The target was a bacterial iron-binding protein with a CDGSH-type zinc finger domain: MGKVQIKVNDNGSFRITGDVEMIDAEGNVFPVKPAFSLCRCGLSEKMPYCDGSHKGKFNSIVRAPKED

The starting binder was an antibody Fv, numbered here sequentially along each chain: VH: EVQLVESGAEVKKPGASVKVSCKASGYNFLNYDMHWVRQAPGQRLEWMGWISIIFGHSKYSQKFQDRVTITRDTSASTAYMELSSLRSEDTAIYYCAREEGYYDEDGDDSFVEYIDYWGQGTLVTVSS VL: QSALTQPASVSGSPGQSITISCTGTSSDIVDIDEVSWFQQHPGKAPKLMLYDVSKRPSGVSSRFSGSKSGNTASLTISGLQAEDEADYYCSSKAKLYVYVFGGGTKLTVL

The site spanned a target loop at F30 to K33, a longer loop from E45 to K55, and strand residues including N9, S13, R15 and S37. At the start, target lysines K33, K46 and K55 all met acidic antibody side chains. Every structure and outcome described here was computed, and none was measured in an experiment.

## Trial 1: VH S110R and VL Y97R

Together, VH S110R and VL Y97R left the predicted stability of the complex about the same, and the starting design remained the current lead. VH S110 had grazed target K55, while VL Y97 had rested against target E45 and D51, hydrogen bonding to the latter. Arginine might seem suited to those acids, but neither new side chain could be placed reliably.

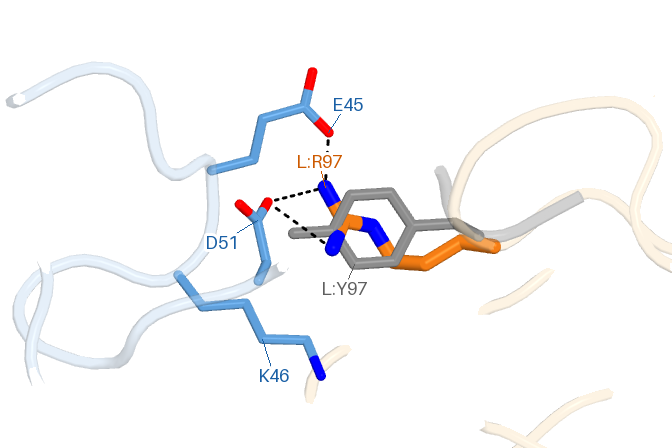
VL Y97R beside target E45, K46 and D51, with the old side chain gray, the new one orange and target residues blue. In every panel, a dashed line is a polar contact in that particular model; a bond that most other predictions lack is treated as absent in the text.

## Trial 2: VH L30F, VH I54T and VL Y97L

With VH L30F, VH I54T and VL Y97L, predicted engagement of the target waned. Both VH residues had touched target P31, and VH I54 had also reached target Y49. The new arrangement was uncertain, though leucine cannot make tyrosine's hydrogen bond to target D51, which may have contributed.

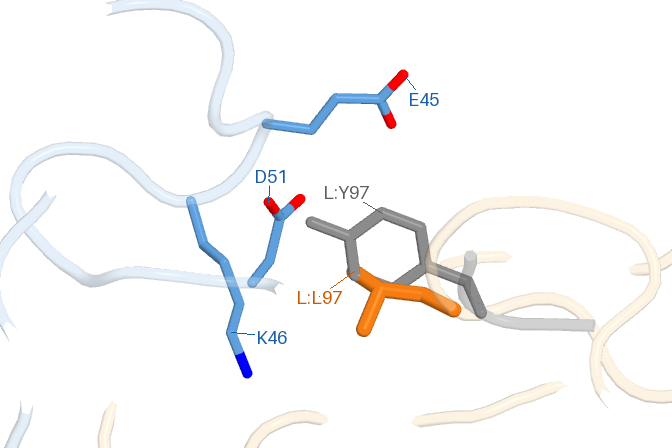
VL Y97L with target E45, K46 and D51.

## Trial 3: VH G101R and VL Y97R

Pairing VH G101R with VL Y97R produced weaker predicted binding. VH G101 had sat at the edge of target K33, and neither arginine had a dependable position. Since VL Y97R was tolerated in trial 1, suspicion falls on the bulky positive charge introduced near that lysine.

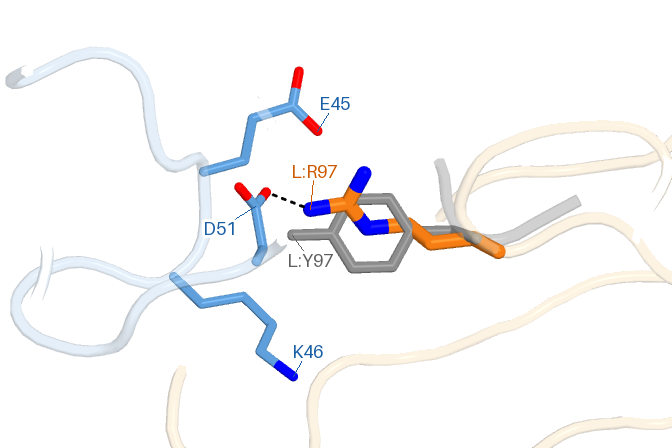
VL Y97R near target E45, K46 and D51.

## Trial 4: VH I54V and VL Y97H

VH I54V with VL Y97H enhanced predicted affinity, and this variant became the current lead. The smaller valine kept target P31 but lost target Y49. Histidine preserved tyrosine's packing and its hydrogen bond to target D51, and added contact with target K46. Nearby, VH E113 settled against target D51, and VL L96 against target E45. A compact polar ring may suit this charged loop, although neither mutation was tested alone.

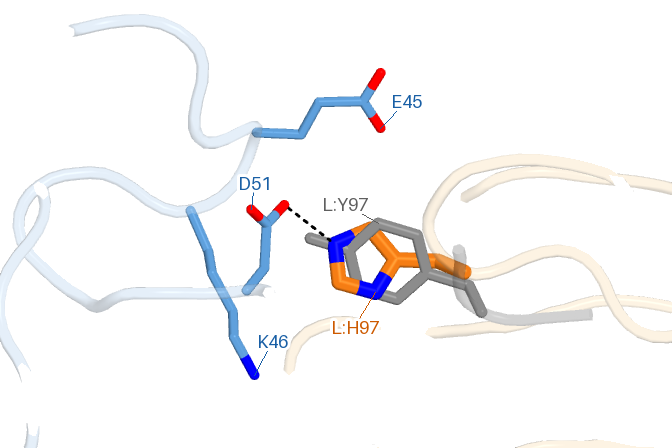
VL Y97H alongside target E45, K46 and D51.

## Trial 5: VH V54I and VH Y103E

VH V54I and VH Y103E left the modelled complex about as stable as the current lead's, and were not kept. Isoleucine regained target Y49. Glutamate still hydrogen bonded to target N9 and traded packing against target R15 for bonds to target S13 and S37. Losses elsewhere, including the backbone bond from VH D109 to target H54, may have offset those gains.

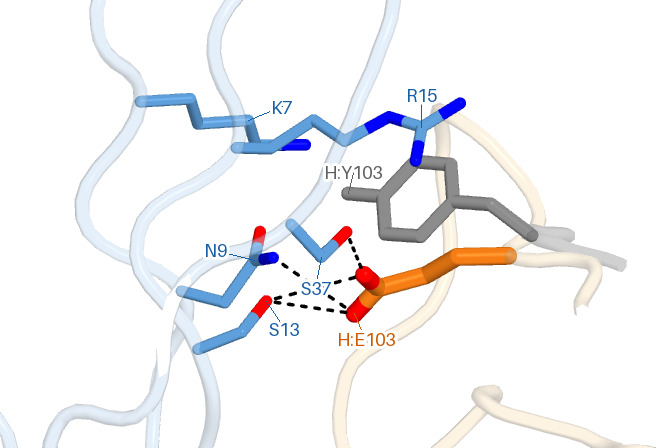
VH Y103E among target N9, S13, R15 and S37.

## Trial 6: VH D33N, VH F55M and VH Y103D

Predicted engagement fell sharply with VH D33N, VH F55M and VH Y103D. VH D33 had formed a salt bridge with target K46, VH F55 had lain against target F30, K46, M47 and Y49, and VH Y103 had met target N9 and R15. The replacements could not be located confidently, but removing a paired charge and two aromatic rings was plausibly costly.

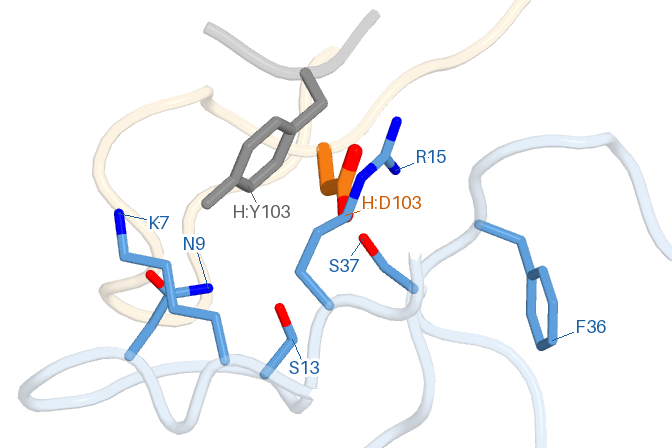
VH Y103D, laid onto the current lead's pose, near target N9, S13 and R15.

## Trial 7: VH L30A, VH Y103Q and VL L96W

VH L30A, VH Y103Q and VL L96W produced much weaker predicted binding. The VH mutations shrank side chains that had covered target P31 and R15, while tryptophan added bulk where leucine had fitted against target E45, D51 and S53. Without a trustworthy structure, lost packing and crowding both remain guesses.

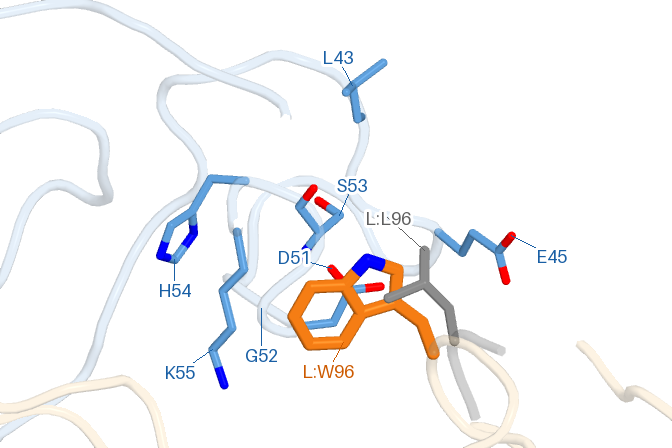
VL L96W, overlaid on the current lead's pose, with target E45, D51 and S53.

## Trial 8: VH S110E and VL H97W

VH S110E with VL H97W greatly reduced predicted affinity. Serine had only brushed target K55, whereas histidine had nestled among target E45, K46 and D51. Tryptophan may be too large to reproduce that fit, but the new geometry was unclear and the glutamate could share responsibility.

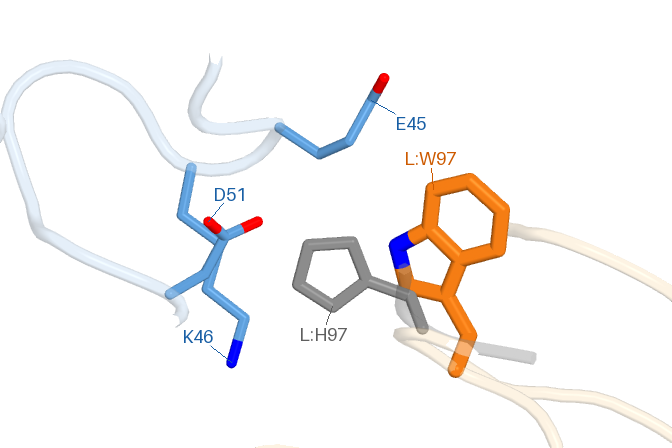
VL H97W beside target E45, K46 and D51.

## Trial 9: VH N31H and VL L96P

VH N31H and VL L96P stabilized the modelled complex, and both were carried forward. Histidine kept asparagine's contact with target K33, then added packing against target V32 and a hydrogen bond to its backbone. Proline largely withdrew from target E45, D51 and S53, and packing against E45 passed from VL H97 to VH K59. The gains around VH H31 may have outweighed the lost VL contacts, or proline may have usefully stiffened its loop.

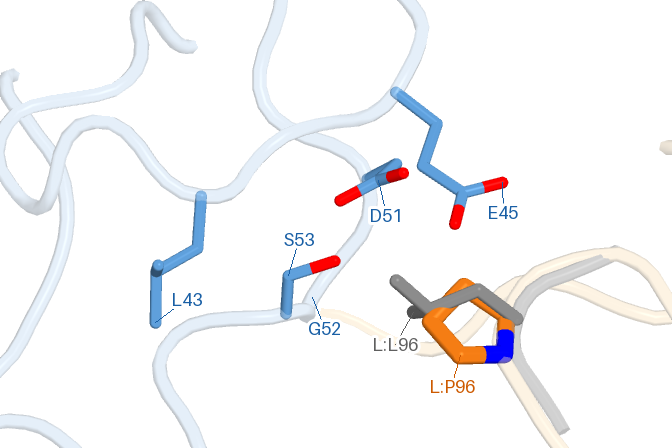
VL L96P near target E45, D51 and S53.

## Trial 10: VH E100Y and VL P96H

With VH E100Y and VL P96H, predicted engagement dropped steeply. Tyrosine removed the charge that had paired with target K33, and histidine replaced a proline that had only skimmed the target. Neither was placed with confidence, but the missing salt bridge is a reasonable suspect.

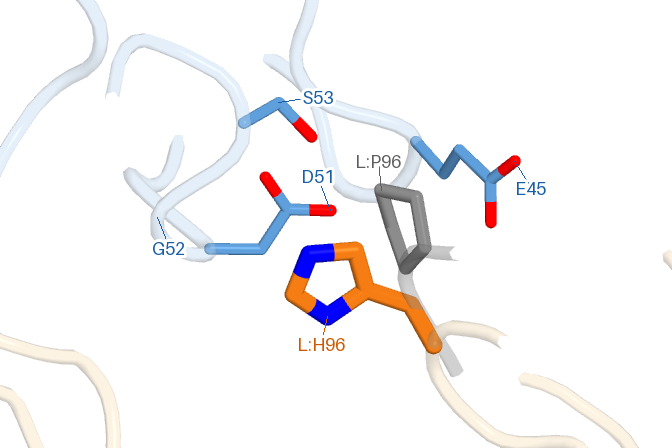
VL P96H with target E45, D51, G52 and S53.

## Trial 11: VH E100S and VH F111W

VH E100S and VH F111W produced far weaker predicted binding. VH F111 had packed against target S37, C50 and D51, and the variant's own contacts were unresolved. As in trial 10, a large decline accompanied the loss of VH E100, suggesting that its pairing with target K33 mattered.

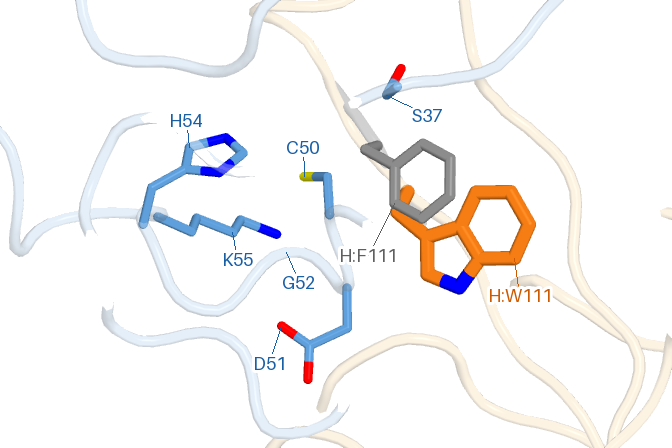
VH F111W among target S37, C50, D51 and K55.

## Trial 12: VH K59P and VL E34L

VH K59P with VL E34L reduced predicted affinity. The lysine had formed a salt bridge with target E45, and the glutamate another with target K55. Their uncharged replacements hardly reached those partners. VH F55 also lost target K46, and VH D109 lost its backbone bond to target H54. Broken charge pairs probably contributed, though their separate costs are unknown.

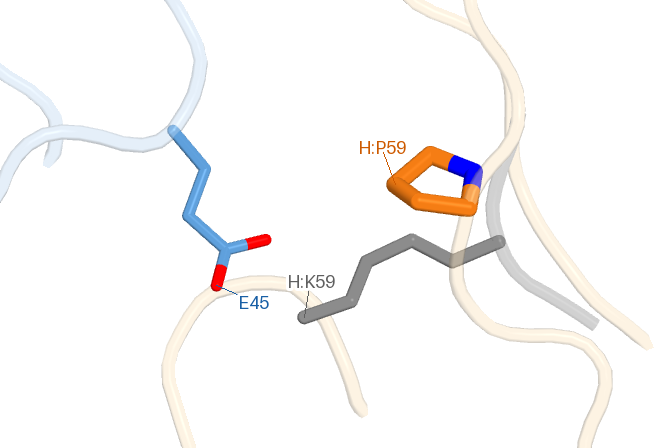
VH K59P beside target E45.

## Trial 13: VH S52N

VH S52N alone stabilized the predicted complex and joined the current lead. Serine had made no consistent contact, and asparagine only grazed target K46. Its neighbors changed more: VH V54 gained target Y49, while VH F55 exchanged target K46 and M47 for P48. The benefit may therefore have been indirect, through a reseating of CDR-H2.

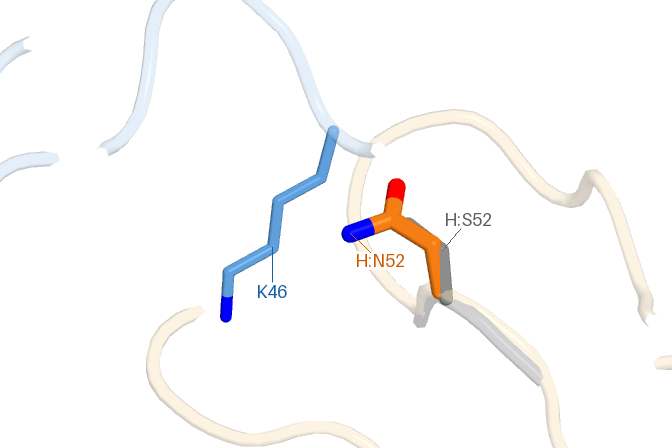
VH S52N near target K46.

## Trial 14: VH H31L, VH G101D and VL A94P

Predicted engagement intensified with VH H31L, VH G101D and VL A94P, and all three were kept. Leucine gave up histidine's hydrogen bond but lay across target P31, V32 and K33. Aspartate joined VH E100 in pairing with target K33, a charge match consistent with the decline seen with arginine here in trial 3. VL position 94 had no regular target contact before or after, although VL P96 gained packing against target S53 and VL H97 regained target E45. No single mutation can take the credit.

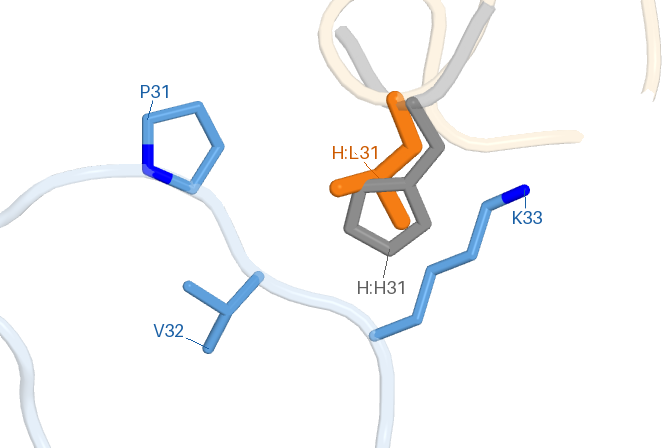
VH H31L alongside target P31, V32 and K33.

## Trial 15: VH Y32F and VH F111W

VH Y32F and VH F111W produced essentially unaltered predicted binding, so the current lead stood. Phenylalanine still rested on target K33, suggesting the hydroxyl was dispensable. Tryptophan retained the contacts of VH F111 and added target G52. Its tolerance here points further toward VH E100S as the problem in trial 11.

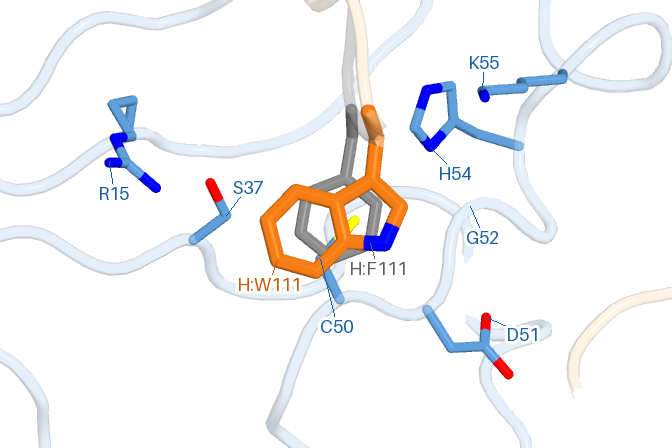
VH F111W with target S37, C50, D51, G52 and K55.

## What this target wants

The best design came from trial 14, carrying VH N31L, S52N, I54V and G101D with VL A94P, L96P and Y97H. Its predicted binding was far better than the starting design's, with moderate confidence in the modelled interface.

Its sequence was: VH: EVQLVESGAEVKKPGASVKVSCKASGYNFLLYDMHWVRQAPGQRLEWMGWINIVFGHSKYSQKFQDRVTITRDTSASTAYMELSSLRSEDTAIYYCAREEDYYDEDGDDSFVEYIDYWGQGTLVTVSS VL: QSALTQPASVSGSPGQSITISCTGTSSDIVDIDEVSWFQQHPGKAPKLMLYDVSKRPSGVSSRFSGSKSGNTASLTISGLQAEDEADYYCSSKPKPHVYVFGGGTKLTVL

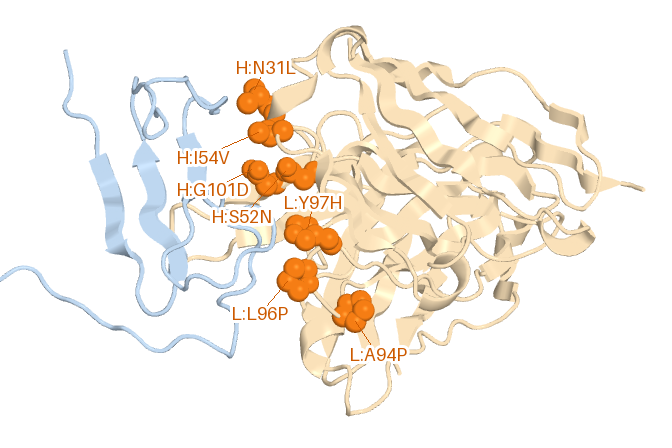
The final complex, with the target pale blue, the binder pale orange and side chains that differ from the start as orange spheres.

The predictions favor matched charges: VH E100 and D101 for target K33, VH D33 and E113 for target K46, VL E34 for target K55, and VH K59 for target E45. They also favor nonpolar or aromatic side chains at VH 30, 31, 32, 54 and 55, covering target F30 to K33, P48 and Y49, with asparagine alongside at VH 52.

Toward the target's strands, the favored design keeps hydrogen bonds from VH Y103 and D109 and an aromatic ring at VH 111. Beside target D51, it uses a compact hydrogen-bonding ring at VL 97.

The predictions argue against removing salt bridges, placing positive charge near target K33, or putting tryptophan at VL 96 or 97, though each of those warnings rests on mutations made in combination.